Nanobody variants against a peptidylprolyl isomerase

The starting design was a nanobody that sat with its CDR3 loop in a hydrophobic pocket of a peptidylprolyl isomerase and its CDR2 on a neighbouring surface. All structures and outcomes here were computed, not measured, and real binding may differ.

Target sequence: MGLTIEIVAPGDGKTYPRAGDIVSIHYVGTLEDGTQFDSSYDRGRPFQVELGVGAVIKGWEEGVLKLSKGEKAILTIPPNLAYGDEGVPSLIPPNALLKFEMQLLEIHRPVS

Starting nanobody: EVQLVESGGGVVQPGRSLRLSCAASGFTFSKYSMHWVRQAPGKGLEWIGNIFVNGPTDYNPSLKSLVTISRDDSTNTLYLQMNSLRAEDTAIYYCARQRKGSVLPYYQYGYFDSWGKGTLVTVSS

The two are predicted to dock like this:
């Protein structure tokens, strides 16, 4: 089963991130049962993501590219695009399907 | 073996500048986002900022006007330039390597997969 994206609120439909961009994203991450494991809102600032360099899980690398600036979506990410059969001890169980409600706030394209 | 070794700490007077270095070995430095984090006496960890693989930087907003992070991939060295130092900047300063394949925040499990032992900066008259 692959990545699925449910649009909660559309973005500008024009400005899309690409590999090499740095994007600002607010998100809430939950397990399949609804248990929250992370939230950028709890930190009081958006998460900065460098795309195309393997910095984040594959589901983010693929899914964020499909969102336009301002778009709010729920990404449902299968374990093979997330933390796999290892998970994250004490936080993400093995073979966990993850849901991320996220909003793409800013796209910062490096000058060079 | 991954190693991160900070240097350049010491006692400095308020208002002065200081440049810290972090020598990296045992991995392909140019492929990792690198961070500076500090811990003041009796306090928790405070993220200072990072430099991304492709060169851009991001900073803790409360420190943005006081710090500059740079990297030299040819010498596997990360730098932290600190200006206008204050007594509240007294802390142990750590170099940290960002784990790949994660969205967990820097203060939670596994955001950094390697840390240096730190270098002490004391701002005192």
């Amino acid at each position: 089963m692959g990545l699925t994206i449910e649009i909660v609120a559309p973005g500008d439909g024009k400005t899309y991130p690409r590999a090499g961009d740095i994007v600002s994203i607010h998100y809430v991450g939950t397990l399949e049962d609804g248990t929250q494991f992370d939230s950028s809102y709890d930190r009081g600032r958006p998460f900065q993501v460098e795309l195309g360099v393997g910095a984040v899980i594959k589901g983010w690398e693929e899914g964020v590219l499909k969102l336009s600036k301002g778009e709010k979506a729920i990404l449902t990410i299968p374990p093979n695009l997330a933390y796999g059969d290892e998970g994250v001890p004490s936080l993400i169980p093995p073979n966990a399907l993850l849901k991320f409600e996220m909003q793409l706030l800013e796209i910062h394209r490096p000058v060079s | 073996e991954v190693q991160l070794v900070e240097s350049g700490g010491g006692v400095v007077q308020p208002g002065r500048s200081l440049r810290l270095s972090c020598a990296a070995s045992g991995f392909t430095f140019s492929k990792y986002s690198m961070h500076w984090v500090r811990q003041a006496p009796g306090k928790g960890l405070e993220w200072i900022g990072n430099i991304f693989v492709n060169g851009p930087t991001d900073y803790n907003p409360s420190l943005k006007s006081l710090v500059t992070i740079s990297r030299d991939d040819s010498t596997n060295t990360l730098y932290l330039q600190m200006n206008s130092l204050r007594a509240e900047d007294t802390a142990i300063y750590y170099c940290a390597r960002q784990r790949k394949g994660s969205v967990l925040p820097y203060y939670q499990y596994g955001y950094f997969d390697s840390w240096g032992k730190g270098t002490l900066v004391t701002v005192s008259s």

Numbering runs sequentially along each chain, without an antibody scheme. Binder Val103 occupied the pocket, with Leu104 beside it, while Gly101 and Ser102 hydrogen bonded to the target's backbone. CDR2 lay across target Ile22 and Glu50, and binder Asp58 paired with target Arg45. Every replacement below was made in the binder, on the best design so far, called the parent.

The first variant combined Val53 to Lys with Tyr109 to Arg. Binder Val53 had touched target Val53 and Glu50, its backbone hydrogen bonding to the latter, while Tyr109 had no steady partner. The pair was flagged for a predicted affinity loss. No reliable pose emerged to show whether the lysine could reach Glu50, and the parent stayed.

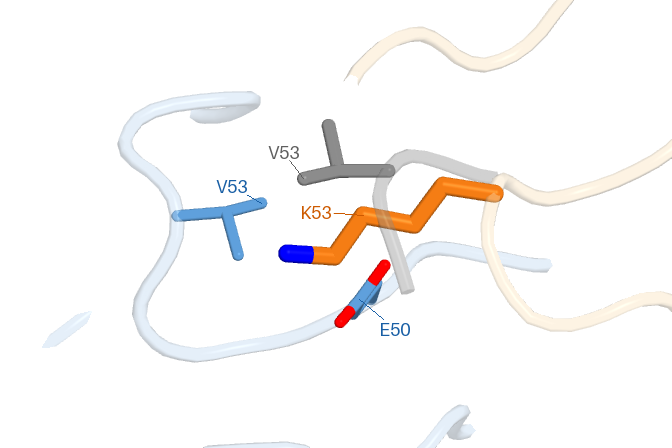
Val53 to Lys near target Glu50 and Val53, with the old side chain gray, the new one orange and target residues blue. Each close-up shows one of several predicted models, with close polar atoms joined by dashes; some don't hold up in repeat predictions, and the text doesn't count them.

Gly101 to Asp came with Ser102 to Asp. Both old residues had bonded backbone to backbone with target Ala55, and Gly101 also with Gly54. The pair was worth a look because it impaired predicted binding, and it was dropped. The pose was uncertain, but two carboxylates would plausibly be costly to strip of water at the mouth of a hydrophobic pocket.

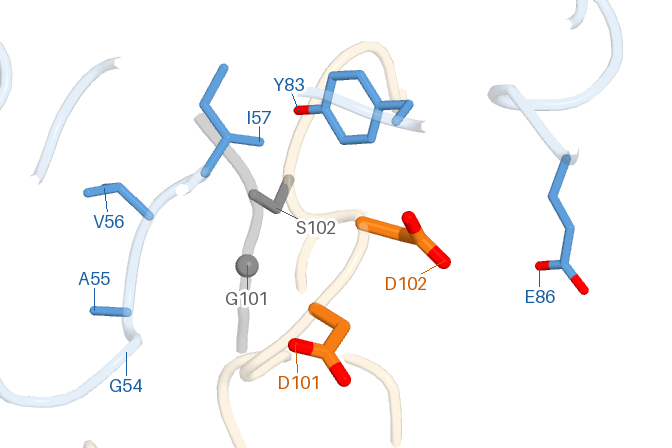
Gly101 to Asp and Ser102 to Asp, laid onto the parent's pose near target Gly54, Ala55 and Tyr83.

Asp58 to Arg and Tyr107 to Arg replaced the salt bridge partner of target Arg45 and a ring resting on target Arg43. What they produced was weaker predicted binding, so neither was kept. The variant could not be placed reliably. Repulsion was a likely cause, since both new positive charges went where the parent faced arginines.

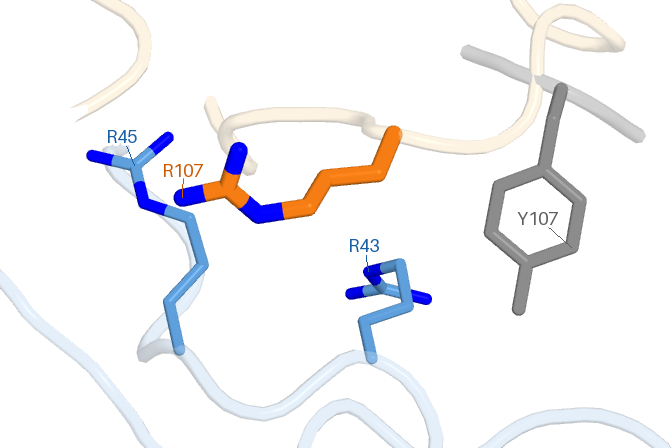
Tyr107 to Arg, laid onto the parent's pose near target Arg43 and Arg45.

Asp58 to Glu was joined by Tyr109 to Arg and Tyr111 to Arg. Asp58 had paired with target Arg45 and Tyr111 had leaned on target Phe47, while Tyr109 lacked a steady contact. Basically, the three pushed predicted binding downward and were set aside. With no dependable pose, the longer acid could not be judged apart from the two lost rings and added positive charge.

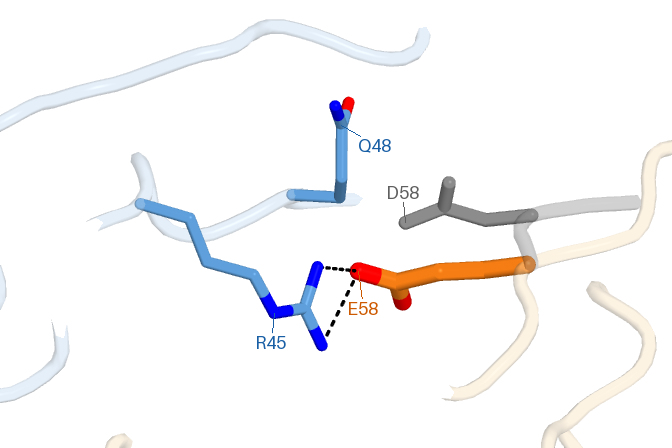
Asp58 to Glu, with target Arg45 and Gln48.

Gly101 to Leu and Pro105 to Asp altered the backbone partner of target Gly54 and Ala55 and a proline lying against target Asp38. For predicted binding, the pair was detrimental, and the parent stood. The geometry was unresolved, though leucine may have crowded the backbone pairing and the new acid may have repelled Asp38.

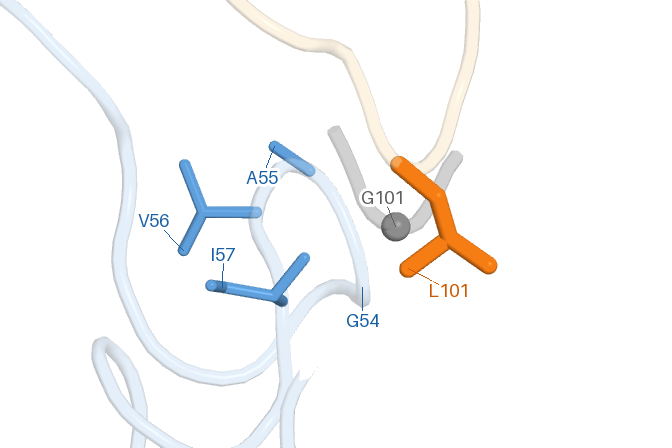
Gly101 to Leu, with target Gly54, Ala55, Val56 and Ile57.

Val103 to Met was paired with Tyr111 to Ile. Val103 had nestled among target Phe47, Val56, Ile57, Trp60 and Phe100, and Tyr111 had also touched Phe47. For this variant, the interface was predicted to bind worse, and it was not kept. No clear pose resulted. Flexible methionine may have suited the pocket less than a branched residue, or the ring at 111 may have been missed.

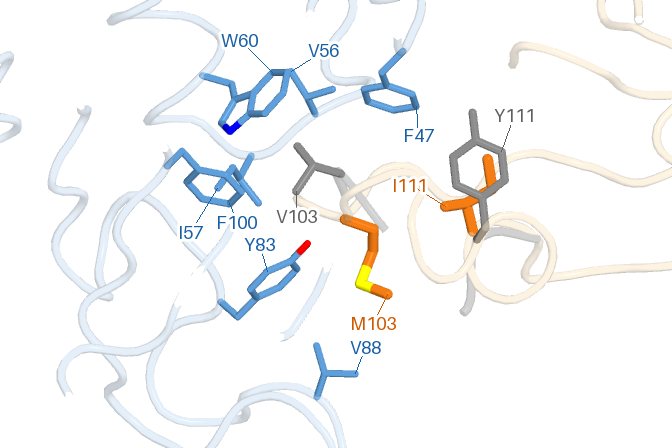
Val103 to Met and Tyr111 to Ile, laid onto the parent's pose near target Phe47, Trp60 and Phe100.

Next came Gln98 to Glu with Leu104 to Val. Gln98 had only grazed target Ala55, whereas Leu104 had lain against target Phe37, Val88 and Leu91. The prediction flagged a loss of affinity, leaving the parent in place. The new contacts were uncertain, but valine may have been too short to span that hydrophobic patch.

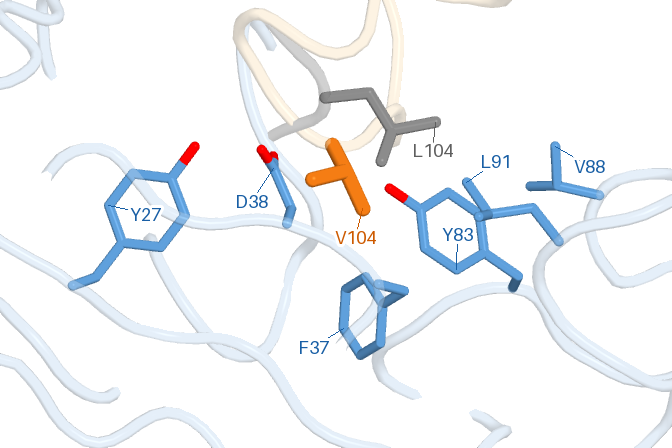
Leu104 to Val, with target Phe37, Val88 and Leu91.

Asp58 to Gly and Gly101 to Ile changed the partner of target Arg45 and the glycine bonded to target Gly54 and Ala55. This variant deserved a look because it severely impaired predicted binding, and it was discarded. It gave no trustworthy pose. Removing a salt bridge while crowding a close backbone contact could have loosened both loops at once.

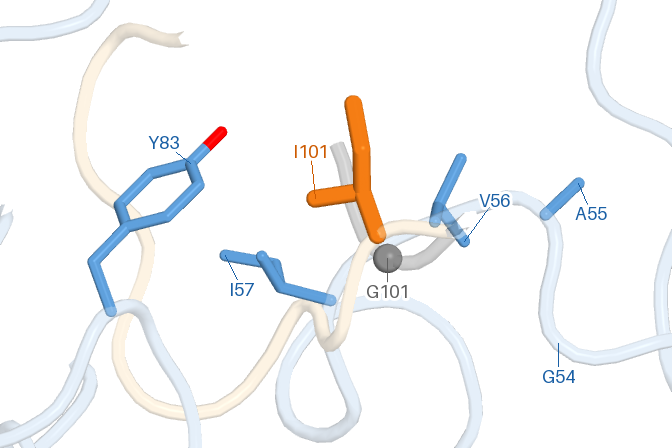
Gly101 to Ile, laid onto the parent's pose near target Gly54, Ala55 and Val56.

Gly101 to Val and Ser102 to Met returned to the two backbone partners of target Ala55. What came of them was weaker modelled binding, and neither went forward. The pose was again unreliable. Every variant so far with a side chain at 101 had lost ground, suggesting a need for glycine's small size or backbone freedom, although none changed it alone.

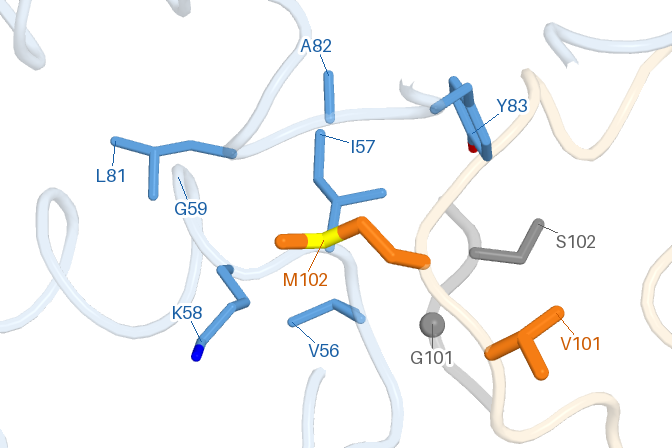
Gly101 to Val and Ser102 to Met, laid onto the parent's pose near target Val56, Ile57 and Tyr83.

Val103 to Ile came with Gln108 to Pro and Tyr109 to Phe. Of the old residues, only Val103, in the pocket, had touched the target steadily. Basically, the set moved predicted binding downward, and the parent remained. No firm pose identified the cause. Proline could have distorted CDR3, so the result did not settle whether isoleucine suited the pocket.

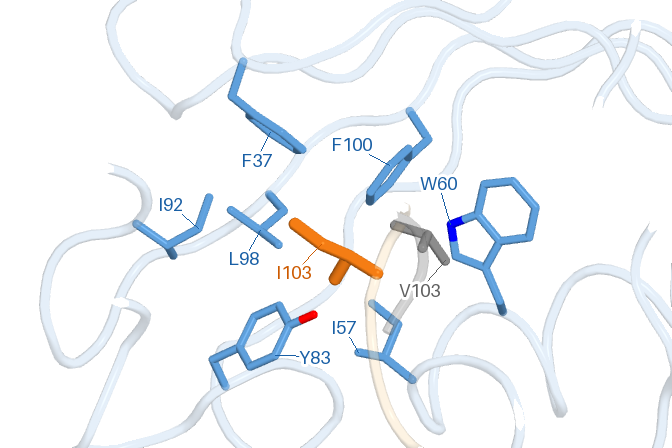
Val103 to Ile, with target Ile57, Trp60, Tyr83 and Phe100.

In CDR2, Asn54 to Ser was combined with Pro56 to Tyr. Asn54 had hydrogen bonded to target Glu50 through backbone and side chain, and Pro56 had touched target Ile22 and Pro110. For predicted binding, the pair was strongly beneficial, and this variant became the parent. Ser54 kept both bonds to Glu50 and met Pro110, Tyr56 lay against target Ile22 and His108, and binder Asp58 gained contact with target Gln48. The compact hydroxyl probably satisfied the acid while the ring covered more surface, though neither replacement could be credited alone.

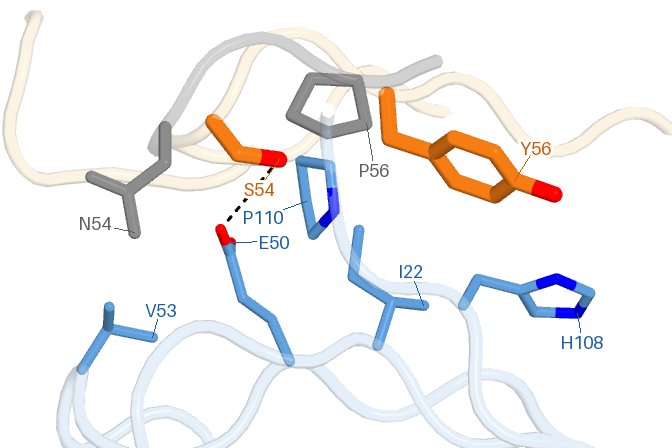
Asn54 to Ser and Pro56 to Tyr, with target Ile22, Glu50, His108 and Pro110.

Tyr56 to Gly and Val103 to Asp replaced the ring on target Ile22 and His108 and the valine among target Val56, Ile57, Trp60 and Phe100. For this variant, the interface was expected to bind far worse, and it was dropped. No convincing pose remained. Burying a charge in that pocket was probably expensive, and glycine offered nothing in place of the ring.

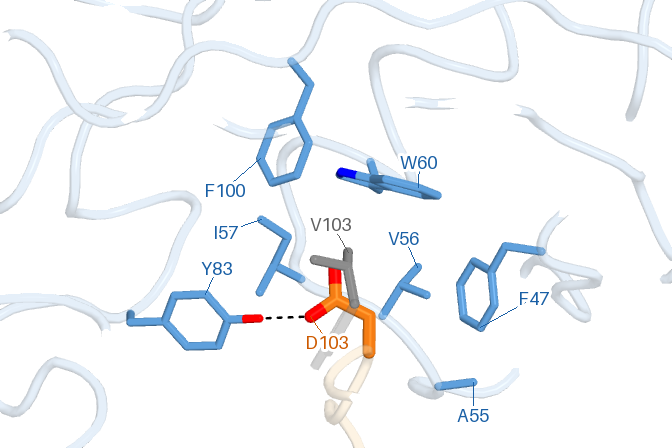
Val103 to Asp, with target Val56, Ile57, Trp60 and Phe100.

Ser102 to Phe was tried with Pro105 to Gly. Ser102 had hydrogen bonded to target Tyr83 and the Ala55 backbone, and Pro105 had rested on target Asp38 and Arg43. The flag here was a large predicted affinity gain, and both replacements were carried forward. Phe102 kept the backbone bond and settled against target Tyr83 and Val88, while Gly105 only brushed the target. Binder Tyr106 now reached target Arg43, and Tyr109 reached target Leu91. Covering the pocket's nonpolar rim may have outweighed the lost hydrogen bond, and glycine may have let the loop resettle.

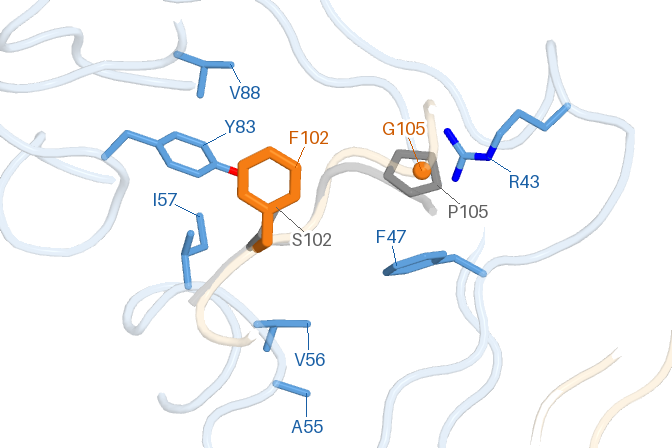
Ser102 to Phe and Pro105 to Gly, with target Arg43, Ala55, Tyr83 and Val88.

Lys100 to Leu, Val103 to Ile and Gly105 to Pro followed. Lys100 had touched target Gly54 and bonded to the backbone of target Val53, Val103 had sat in the pocket, and Gly105 had skimmed target Tyr27, Asp38 and Arg43. The set was worth a look because it improved predicted binding, making it the parent.

Leu100 kept only the Gly54 contact. Ile103 added target Phe47 to its pocket contacts, Pro105 met Arg43 and Phe47, and binder Tyr106 gained a hydrogen bond to Arg43. Binder Trp47 and Val53 lost their packing against target Arg45 and Glu50, respectively. Fuller packing around Phe47 may explain the gain. Isoleucine at 103 had now appeared in both a loss and a gain, so the accompanying changes evidently mattered. Proline's return also hinted that the preceding gain owed more to Phe102 than to glycine.

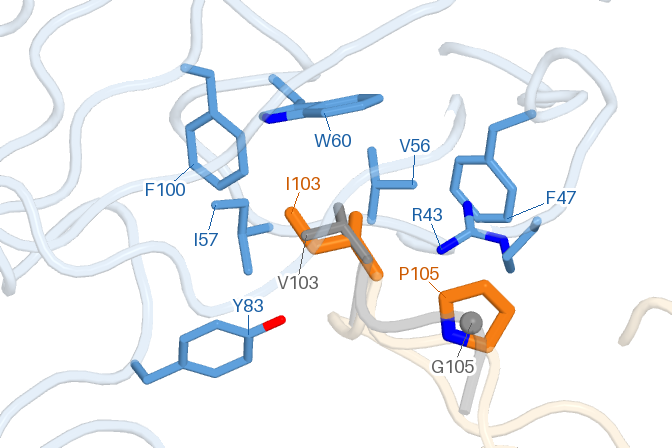
Val103 to Ile and Gly105 to Pro, with target Arg43, Phe47, Trp60 and Phe100.

Gln98 to Trp and Tyr111 to Ile changed a residue just within reach of target Ala55 and the ring on target Phe47. What they produced was much weaker predicted binding, and the parent was retained. Trp98 touched Phe47 and Ala55 and bonded to the Ala55 backbone, but Ile111 found no steady partner. Binder Pro105 left Phe47 and Tyr106 left target Asp38. Tryptophan may have displaced the loop, and contacts gained in and near CDR2 apparently did not compensate.

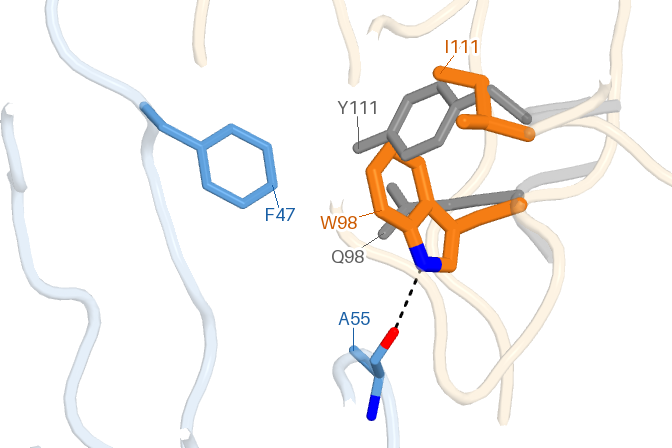
Gln98 to Trp and Tyr111 to Ile, with target Phe47 and Ala55.

Phe102 to Met was combined with Tyr111 to Phe. Phe102 had covered target Tyr83 and Val88, and Tyr111 had lain on target Phe47. Basically, the pair pushed predicted binding sharply downward and was not kept. Met102 held Tyr83 and the backbone bond to target Ala55 but lost Val88, while Phe111 stayed on Phe47. The ring at 102 or the hydroxyl at 111 may have mattered, but these modest contact changes did not explain so large a drop.

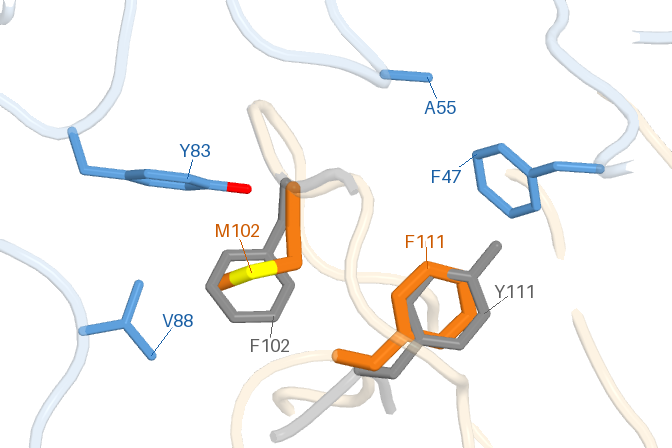
Phe102 to Met and Tyr111 to Phe, with target Phe47, Ala55, Tyr83 and Val88.

Val53 to Arg came with Tyr109 to Phe. Binder Val53 had touched target Val53 and bonded through its backbone to target Glu50, and Tyr109 had rested on target Val88 and Leu91. For predicted binding, the pair was strongly detrimental, and the parent stayed. Phe109 kept both contacts. Arg53 formed a salt bridge with Glu50, but the backbone bond at 53 and both bonds from binder Ser54 disappeared. One charge pair was probably a poor exchange for that network, even with binder Asp58 newly bonded to target Gln48.

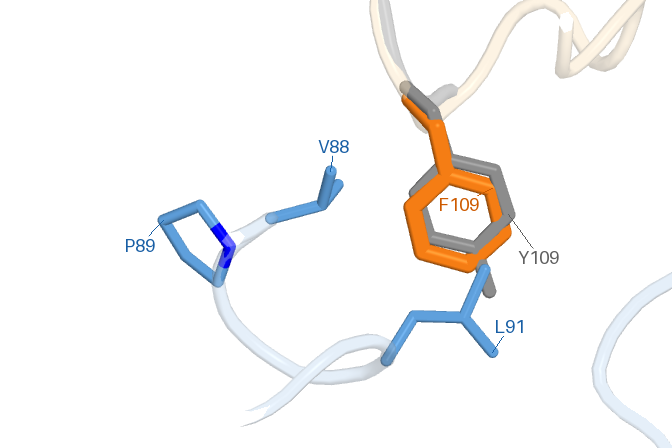
Tyr109 to Phe, with target Val88, Pro89 and Leu91.

Gln98 to Ile and Gly101 to Tyr altered a faint contact with target Ala55 and the backbone pairing with target Gly54 and Ala55. For this variant, the modelled interface bound far worse, and it was set aside. Ile98 touched Ala55, and Tyr101 touched target Gly54 and Lys58, keeping only its Gly54 backbone bond. Binder Phe102, Ile103 and Tyr106 lost hydrogen bonds to target Ala55, Tyr27 and Asp38, respectively. Bulk at 101 likely shifted the loop, consistent with the earlier losses involving that position.

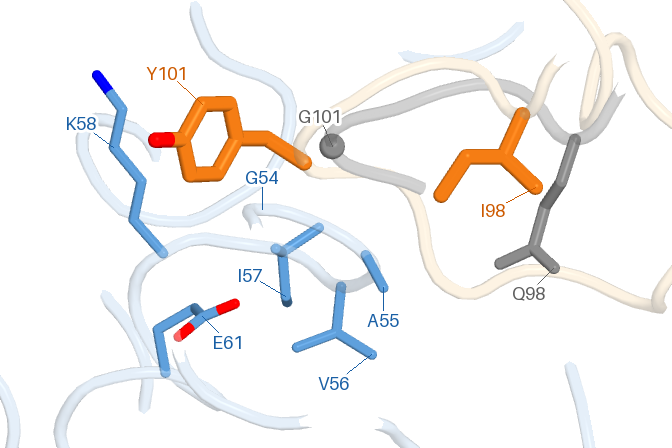
Gln98 to Ile and Gly101 to Tyr, with target Gly54, Ala55 and Lys58.

Val53 to Tyr, Ser54 to Ala and Pro105 to Glu were made together. Binder Val53 and Ser54 had hydrogen bonded to target Glu50, and Pro105 had sat against target Arg43 and Phe47. The set was flagged for a large predicted affinity loss and dropped. Tyr53 made its own hydrogen bond to Glu50, but the original three were gone. Glu105 formed salt bridges with target Arg43 and Arg45, while binder Tyr106 lost its hold on Arg43. The new interactions seemed to have displaced more useful ones.

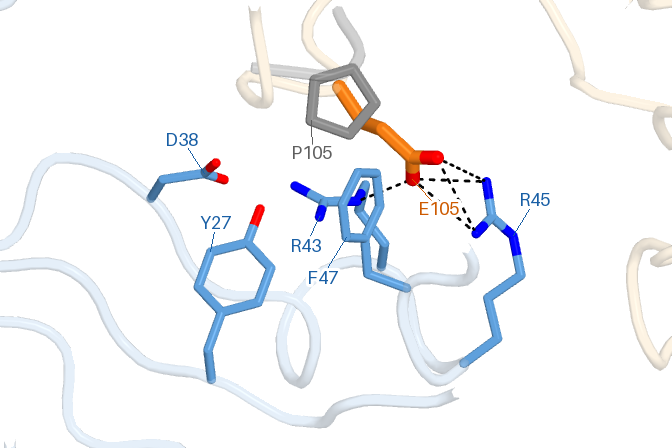
Pro105 to Glu, with target Asp38, Arg43, Arg45 and Phe47.

The best design overall carried Asn54 to Ser, Pro56 to Tyr, Lys100 to Leu, Ser102 to Phe and Val103 to Ile, with Pro105 restored. It was predicted to bind far better than the start, and its interface was modelled with confidence.

Final nanobody: EVQLVESGGGVVQPGRSLRLSCAASGFTFSKYSMHWVRQAPGKGLEWIGNIFVSGYTDYNPSLKSLVTISRDDSTNTLYLQMNSLRAEDTAIYYCARQRLGFILPYYQYGYFDSWGKGTLVTVSS

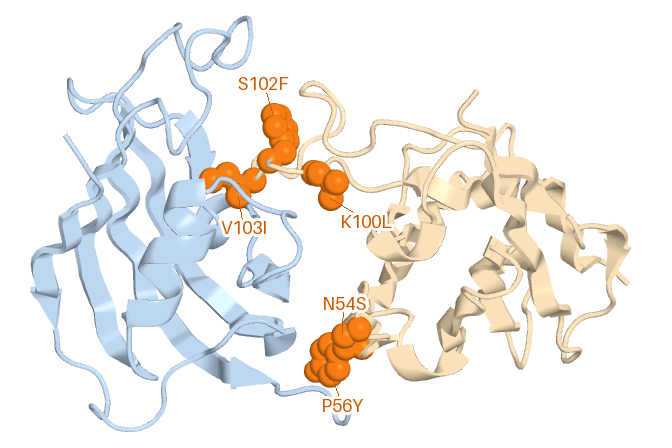
The whole final complex, with the target pale blue, the binder pale orange and side chains that differ from the start as orange spheres.

Because replacements always came in groups, preferences at single positions remained inferences. The predictions favored a hydrophobic CDR3 tip held by backbone hydrogen bonds. That meant glycine at 101 against target Gly54 and Ala55, an aromatic ring at 102 over target Tyr83 and Val88, and a branched nonpolar residue such as isoleucine at 103 in the pocket lined by target Trp60. Leucines at 100 and 104 flanked this tip, while binder Pro105, Tyr106, Tyr109 and Tyr111 covered the surrounding surface. In CDR2, they favored Val53 and a small hydrogen bond donor at 54 to hold target Glu50, a ring at 56 on target Ile22 and His108, and Asp58 opposite target Arg45.

They disfavored variants with a side chain at 101, acids at 101 to 103 or at 105, arginines facing target Arg43 and Arg45, large residues at binder position 53, or a replacement for Tyr111. New salt bridges did not improve predicted binding when the hydrogen bonds around target Glu50 were lost in the same variant.